# Editing a nanobody against an OmpA family protein

The target was an OmpA family protein from Weeksellaceae, possibly a single domain of it, and the binder was a 121-residue nanobody. All structures and binding outcomes described here were computationally predicted, not measured.

Target sequence: IKGMNSAKQYLVIGATDTRGSASYNKKLSQRRADAVVKYLVNKGVSTSMLVAEGRGKNDLKYPECDPATKCPEWKNEANRRVYFSEK

Starting nanobody: EVQLVESGGGLVQPGGSLRLSCAASGSISNFIWMAWYRQAPGKGRELVAGIFSGSLPVYADSVKGRFTISRDNAKNTLYLQMNSLRPEDTAVYYCAFIEFGGEFGRPTTYWGQGTLVTVSS

Predicted complex (target, then binder):
Amino acid sequence: IKGMNSAKQYLVIGATDTRGSASYNKKLSQRRADAVVKYLVNKGVSTSMLVAEGRGKNDLKYPECDPATKCPEWKNEANRRVYFSEK
Amino acid sequence: EVQLVESGGGLVQPGGSLRLSCAASGSISNFIWMAWYRQAPGKGRELVAGIFSGSLPVYADSVKGRFTISRDNAKNTLYLQMNSLRPEDTAVYYCAFIEFGGEFGRPTTYWGQGTLVTVSS
């Protein structure tokens, strides 16, 4: 692969709210993180720089939203995210 | 909708320097990826340098040590300082910004119009 060459890796982290099973959300969040990686790779970012990780419903921004019915939709929406972290 | 306008290209001798600017029509603070690409005549567009949101810059091997990418959020501008220029750096340079909207929202890439850099003796 030509272009970018960096020793650093970045996690692309998918997270969900608490609706649905843990297994379903793990798979869903992984697929969404993988899609973001694919998009960036198509723009020239090296695959070696990016590691996709679906965390399902185990990475809540608002932990009080378990179950999701405890919270207004804007908090559940904030829990449904894909974000970047330096590894 | 964000508009991007590149400037700063031109003709320069090998070993010279140029500073490219990419002015955005709106805030750049929320873009996940802000980068410079280049396209030489008859060739595909390739990544030169990029910034992940809040992270250290990354560079193509061919420009590492010679080019520096930076941003000024107050001026909504991305920069590329190009030093020790070589003829193989000749290309149209484009800035591009990527955002992801909403719940795992669709990515959108905004491109500028390009600015020509010619490195020739």
């Amino acid at each position: 692969i030509k272009g970018m060459n960096s020793a650093k890796q970045y996690l692309v982290i998918g997270a969900t709210d608490t609706r649905g099973s843990a297994s379903y959300n793990k798979k869903l969040s992984q697929r969404r993180a993988d899609a973001v990686v694919k998009y960036l790779v198509n723009k020239g970012v090296s695959t070696s720089m990016l590691v996709a990780e679906g965390r399902g419903k185990n990475d809540l921004k608002y932990p009080e939203c378990d179950p999701a019915t405890k919270c207004p939709e804007w908090k559940n929406e904030a829990n449904r995210r894909v974000y970047f972290s330096e590894k | 909708e964000v508009q991007l306008v590149e400037s700063g290209g031109g003709l320069v001798q090998p070993g010279g320097s140029l500073r490219l600017s990419c002015a955005a029509s709106g805030s750049i603070s929320n873009f996940i990826w802000m980068a410079w690409y280049r396209q030489a005549p008859g060739k595909g567009r390739e990544l030169v340098a990029g910034i992940f949101s809040g992270s250290l810059p990354v560079y193509a091997d061919s420009v590492k040590g010679r080019f520096t990418i930076s941003r000024d959020n107050a001026k909504n501008t991305l920069y590329l300082q190009m030093n020790s220029l070589r003829p193989e750096d000749t290309a149209v340079y484009y800035c591009a910004f990527i955002e992801f909207g909403g719940e795992f929202g669709r990515p959108t890439t905004y491109w500028g119009q390009g600015t020509l850099v010619t490195v020739s003796s």

Residues are numbered sequentially along each chain, without an antibody numbering scheme. In the starting model, the nanobody's CDR3 lay along a target helix, with Phe104 against target Arg32 and Arg80, Phe100 against Val36, and Ile98, Pro107 and Thr109 around Tyr39 and Lys43. From CDR1, Trp33 met target Leu40 and Val45, while Phe52 of CDR2 sat among target Tyr10, Met49, Leu50 and Phe84. Framework Tyr37 hydrogen-bonded to the backbone of target Lys43.

## W33T/F104Y

The W33T/F104Y mutant was strongly disfavored by the calculation. No reliable binding arrangement emerged, so new contacts could not be assigned. Threonine removed the large ring that had covered target Leu40 and Val45, and tyrosine added a hydroxyl near target Arg32 and Arg80. Lost hydrophobic bulk was a plausible cause, but this mutant could not separate the edits.

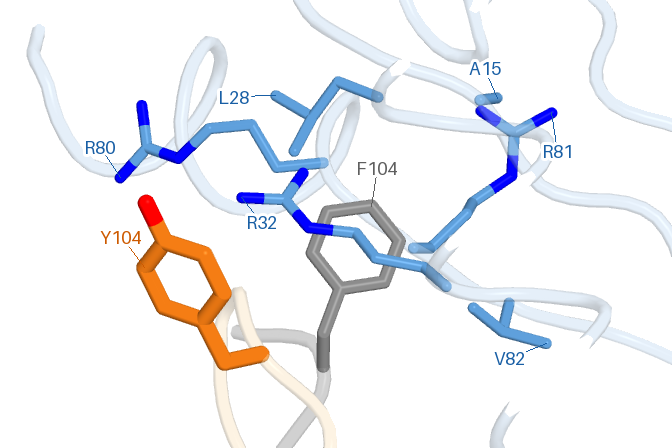
F104Y near target Arg32, Arg80 and Val82, with the old side chain gray, the new one orange and target residues blue. In every panel, a dashed line is a polar contact in that particular model; the discussion ignores those that don't recur across predictions.

## P107F

With P107F in CDR3, predicted affinity rose sharply. Proline had touched only target Tyr39, whereas phenylalanine also covered Ala35 and Val36, a nonpolar stretch of helix suited to a flat hydrophobic ring. The pose shifted too, bringing binder Phe52 against target Leu40 and binder Phe100 against Arg32 and Val82. The benefit probably came from both the ring and the reseating. This mutant became the best design so far.

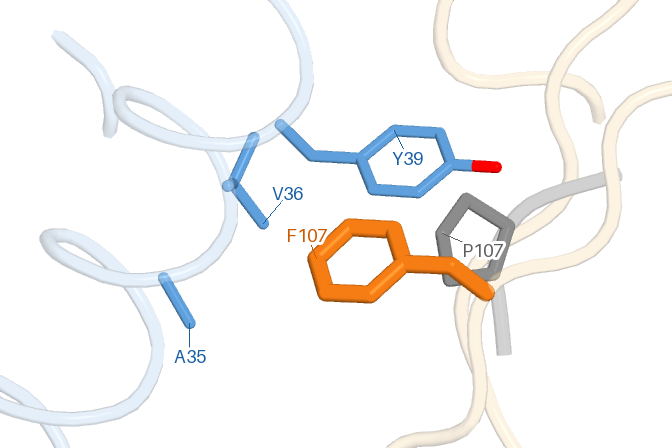
P107F beside target Ala35, Val36 and Tyr39.

## T109D

T109D left predicted affinity essentially unchanged and was not retained. Like threonine, aspartate at this CDR3 position hydrogen-bonded to target Tyr39, and it added a salt bridge with Lys43. The cost of stripping water from the charges may have offset their attraction.

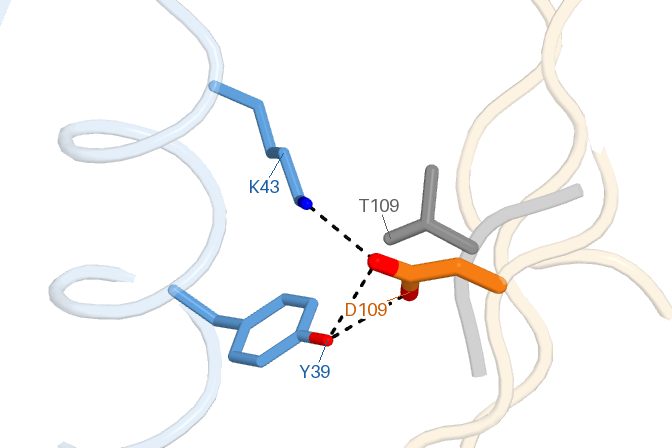
T109D with target Tyr39 and Lys43.

## F52V

Predicted affinity fell steeply with F52V. Valine kept contact with target Val45 and Phe84 but no longer reached Tyr10, Leu40, Met49 or Leu50. Although still hydrophobic, it was apparently too small for this patch, and a new contact between binder Ser53 and target Phe84 did not compensate.

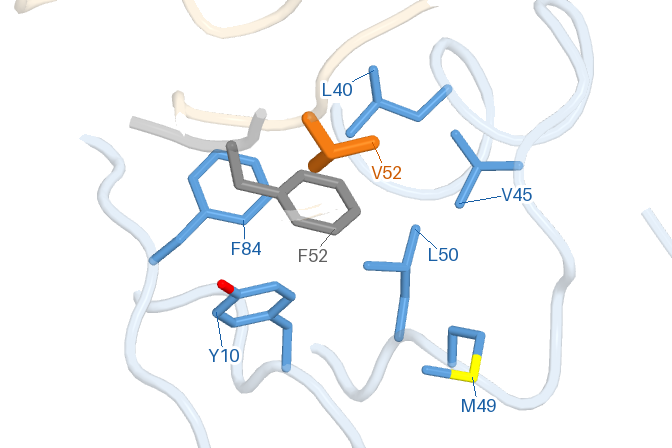
F52V among target Tyr10, Leu40, Val45, Met49, Leu50 and Phe84.

## F52Y/P57L

The paired CDR2 edits F52Y/P57L were also heavily disfavored by the calculation. Tyrosine preserved much of the phenylalanine's packing but lost target Tyr10 and Met49. Binder Pro57 had grazed Tyr10, whereas leucine made no lasting contact, and neighboring Val58 lost Tyr10 as well. A hydroxyl in nonpolar surroundings, a loop loosened by losing proline, or both could have been responsible.

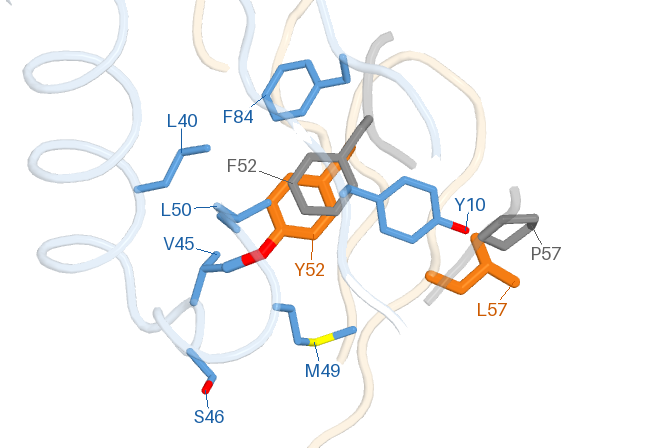
F52Y/P57L near target Tyr10, Leu40, Val45, Met49, Leu50 and Phe84.

## G102V

G102V raised predicted affinity. Glycine at this CDR3 position had made no consistent contact. Valine rested against target Arg32, Arg80 and Arg81, and a backbone hydrogen bond formed with Arg32. Arginine carries a hydrocarbon stem beneath its charged tip, which may explain why a nonpolar group suited such a basic site. The edit was carried forward.

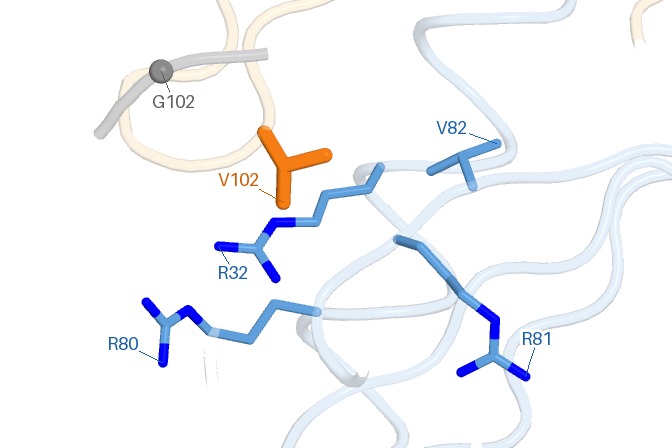
G102V near target Arg32, Arg80, Arg81 and Val82, with the old binder superimposed on the new pose.

## G54N

The calculation was indifferent to G54N in CDR2, so glycine stayed. Asparagine hydrogen-bonded to the backbone of target Phe84, where glycine had made no persistent contact. The new bond may simply have replaced one to water.

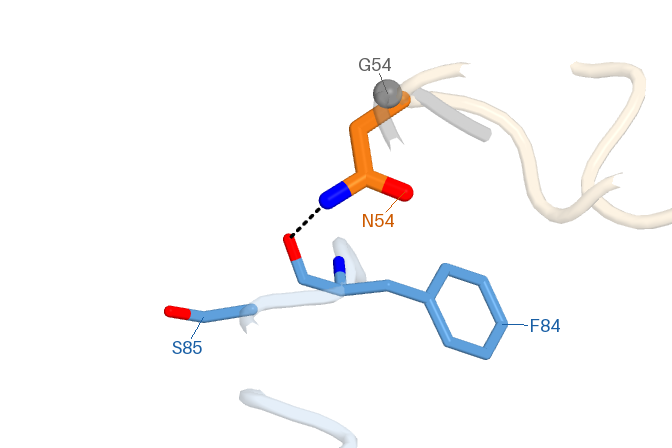
G54N beside target Phe84 and Ser85.

## W33F/V102W

W33F/V102W was favored by the calculation and became the best design so far. Binder Phe33 touched target Leu40 and Val45, as tryptophan had. Binder Trp102 kept the valine's contacts and extended to target Ala15, Thr16, Leu28, Ser29 and Val82, spanning the helix and nearby strands. Binder Glu103 also gained a backbone hydrogen bond to target Arg32, although binder Val58 and Thr109 lost some packing. The broad indole ring, well suited to lying against arginines, was the likelier source of the gain, but neither edit was tested alone.

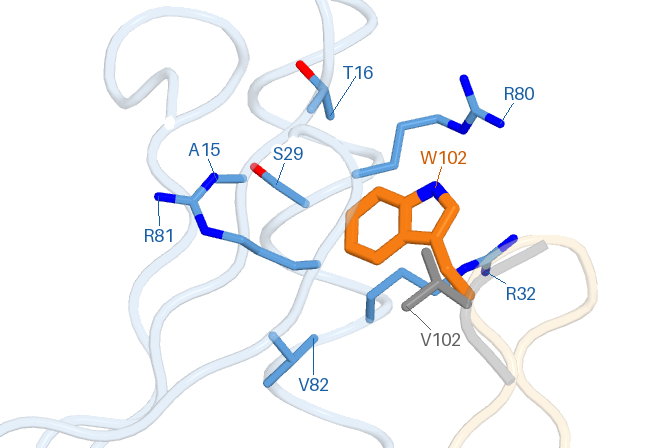
V102W among target Ala15, Thr16, Ser29, Arg32, Arg80, Arg81 and Val82.

## G105K

G105K made little difference to predicted affinity and was set aside. Glycine in CDR3 had only brushed target Arg32. Lysine lay against it but brought two positive charges together, so added packing and repulsion may have cancelled.

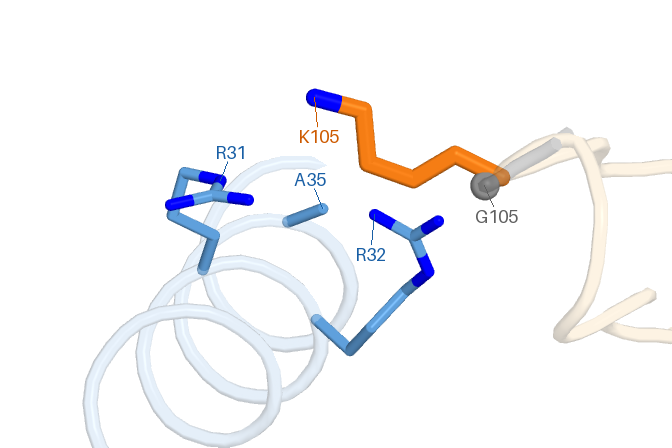
G105K near target Arg31, Arg32 and Ala35.

## I98S

Predicted affinity held level with I98S. Isoleucine in CDR3 had contacted target Tyr39 and Lys43. Serine gave up Lys43 but hydrogen-bonded to Tyr39, while binder Ile32 lost target Phe84. A polar bond seemed able to stand in for nonpolar bulk here, but the best design so far kept Ile98.

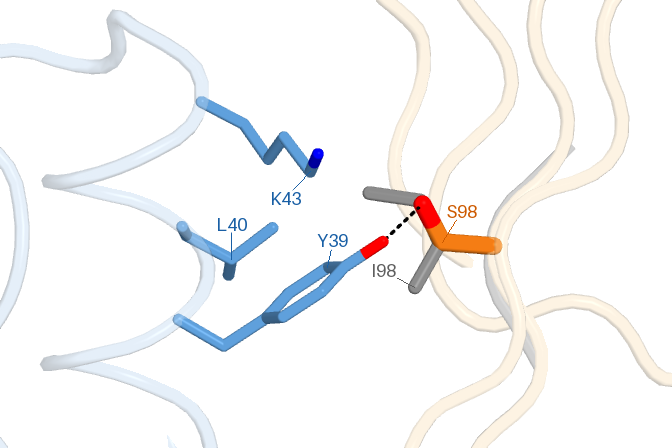
I98S near target Tyr39, Leu40 and Lys43.

## L56Y

L56Y in CDR2 was neutral in the calculation and was not adopted. Both side chains lay against target Tyr10, Phe84, Ser85 and Glu86, so the larger ring found no new partner. Binder Pro57 also lost its backbone hydrogen bond to Tyr10.

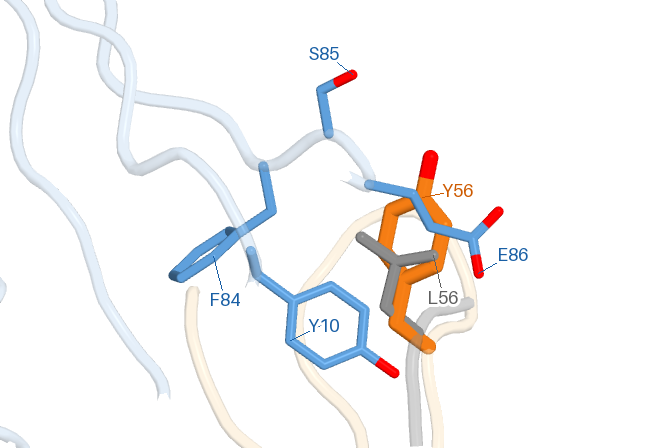
L56Y against target Tyr10, Phe84, Ser85 and Glu86.

## S53Y/F100R

The S53Y/F100R mutant showed a large fall in predicted affinity. Tyrosine in CDR2 settled against target Phe84, which serine had only skimmed. In CDR3, however, Phe100 had contacted target Arg32, Val36 and Val82, and arginine kept only a faint touch on Val82. Binder Trp102 also lost target Ala15 and Thr16. Placing a positive charge at a hydrophobic site beside Arg32 was the more likely problem, though the edits were not separated.

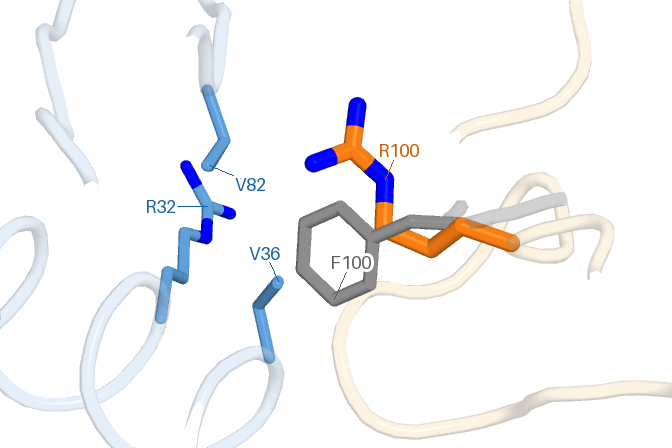
F100R near target Arg32, Val36 and Val82.

## F52E/V58M

The calculation strongly disfavored F52E/V58M. Glutamate retained only target Phe84, abandoning Tyr10, Leu40, Val45 and Leu50. Methionine at binder position 58 added target Tyr10 and Phe84 to the valine's contact with Met49, yet did not rescue the mutant. A carboxylate is costly to bury among nonpolar groups, and the result agreed with the earlier signs that position 52 needed a large hydrophobic side chain.

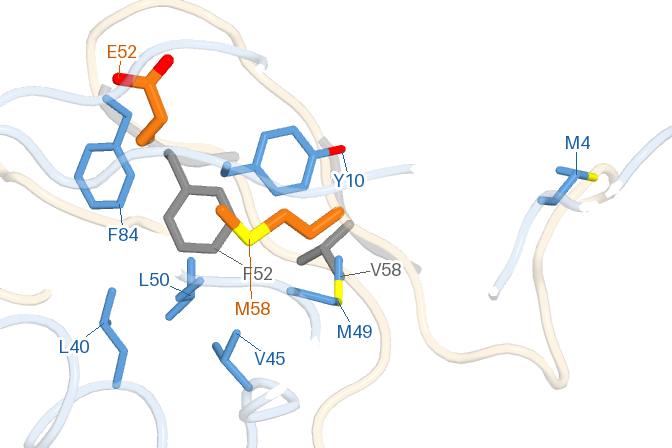
F52E/V58M among target Tyr10, Leu40, Val45, Met49, Leu50 and Phe84.

## F107Y

F107Y lowered predicted affinity. Tyrosine still covered target Ala35, Val36 and Tyr39, and it even hydrogen-bonded to the backbone of Ala35 and Val36. Helical backbone groups usually have partners already, so these bonds may not have repaid the cost of burying a hydroxyl. Phe107 was kept.

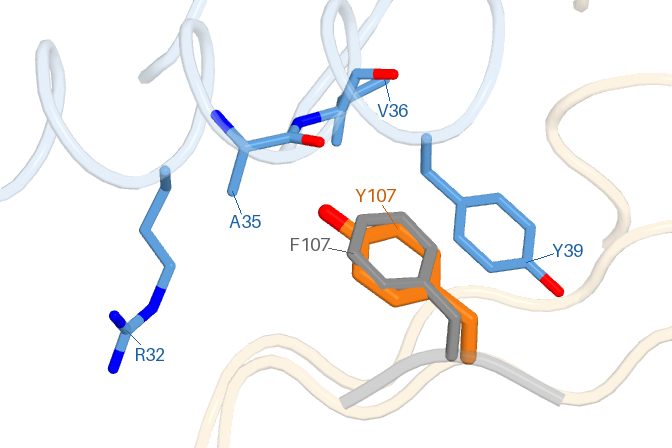
F107Y beside target Arg32, Ala35, Val36 and Tyr39.

## S53D

With S53D, predicted affinity scarcely moved, and serine remained. Aspartate leaned on target Phe84, whereas serine had lightly touched Tyr83 and Phe84. Tolerance of a charge suggested that this CDR2 position lay at the edge of the interface.

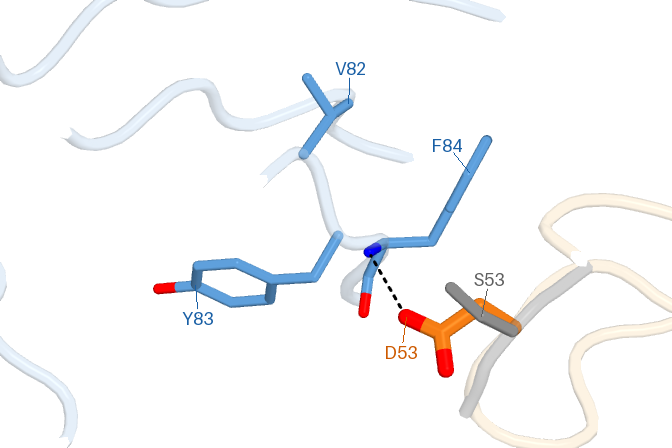
S53D near target Val82, Tyr83 and Phe84.

## F104Y

On its own, F104Y was neither favored nor disfavored by the calculation, and it was not kept. Both rings only grazed target Arg32. This pointed toward W33T as the damaging edit in the first mutant, though only tentatively, because Phe104 had been more closely engaged in the starting design.

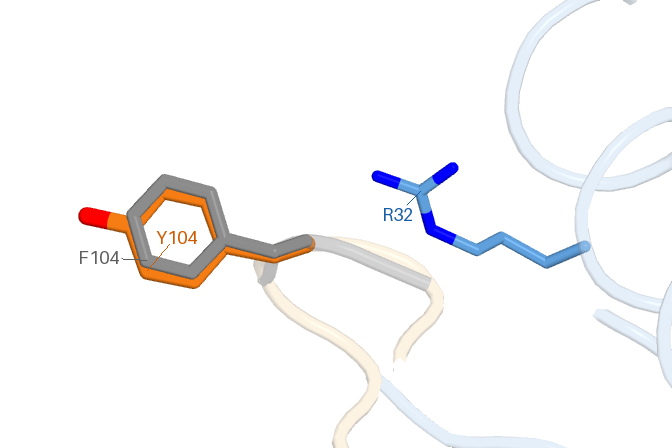
F104Y beside target Arg32.

## F107R

Predicted affinity fell with F107R. Arginine kept target Tyr39 but lost Ala35 and Val36. Binder Phe100 moved toward Ala35 and Tyr39, giving up Arg32 and Val82. Taken with the proline and tyrosine results, this suggested that position 107 was best served by a side chain that was both large and nonpolar.

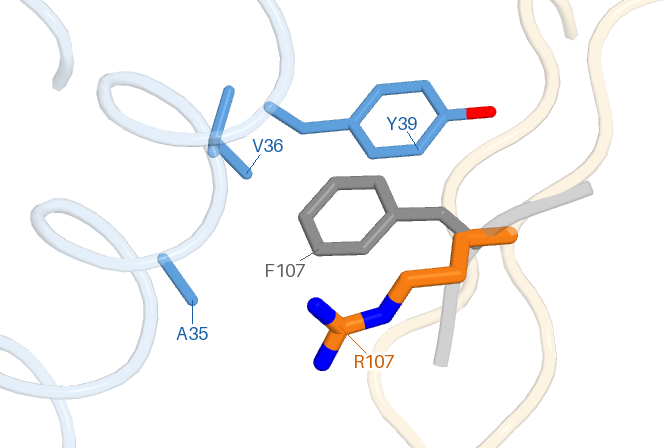
F107R near target Ala35, Val36 and Tyr39.

## T108S

T108S had no appreciable effect on predicted affinity and was not retained. Threonine and serine at this CDR3 position each made only glancing contact with target Tyr39, so the lost methyl group probably contributed little.

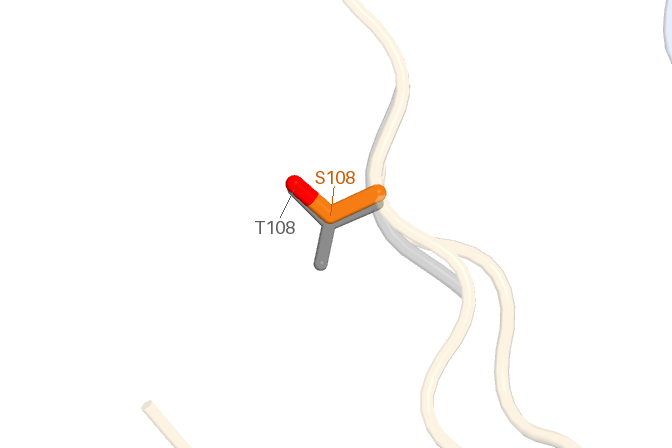
T108S, with no target residue close enough to be drawn.

## The final design

The best design overall carried W33F/G102W/P107F. Its predicted affinity was far higher than that of the starting nanobody, and its interface was modelled with confidence.

Final nanobody: EVQLVESGGGLVQPGGSLRLSCAASGSISNFIFMAWYRQAPGKGRELVAGIFSGSLPVYADSVKGRFTISRDNAKNTLYLQMNSLRPEDTAVYYCAFIEFGWEFGRFTTYWGQGTLVTVSS

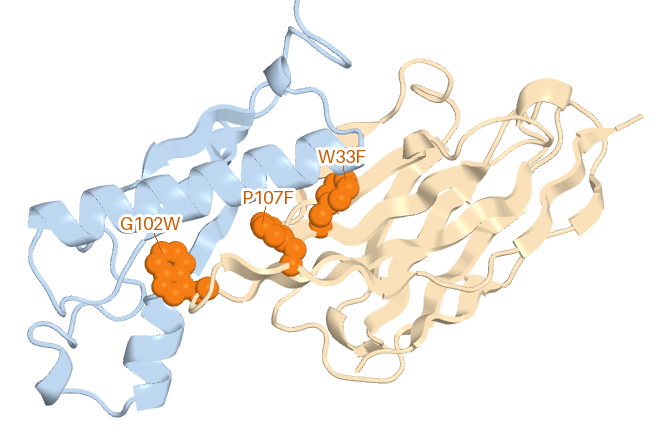
The final complex, with the target pale blue, the binder pale orange and side chains that differ from the start shown as orange spheres.

## What this target wants from a binder

The predictions favored large, mostly aromatic side chains along the target helix and neighboring strands. Phenylalanine was preferred at binder position 107, over target Ala35, Val36 and Tyr39, and at position 52, among target Tyr10, Leu40, Val45, Leu50 and Phe84. Position 102 benefited from hydrophobic bulk near target Arg32, Arg80 and Arg81, with tryptophan reaching furthest. Less direct evidence, from paired edits, supported an aromatic ring at position 33 against target Leu40 and Val45, and phenylalanine at position 100 against target Arg32, Val36 and Val82.

The predictions argued against shrinking these side chains or giving them a charge, and even an added hydroxyl was disfavored at position 107. Binder positions 53, 54, 56, 98, 104, 105, 108 and 109 each tolerated a substitution, but new hydrogen bonds or a salt bridge among them brought no predicted gain. The calculation chiefly rewarded covering the target's nonpolar surface.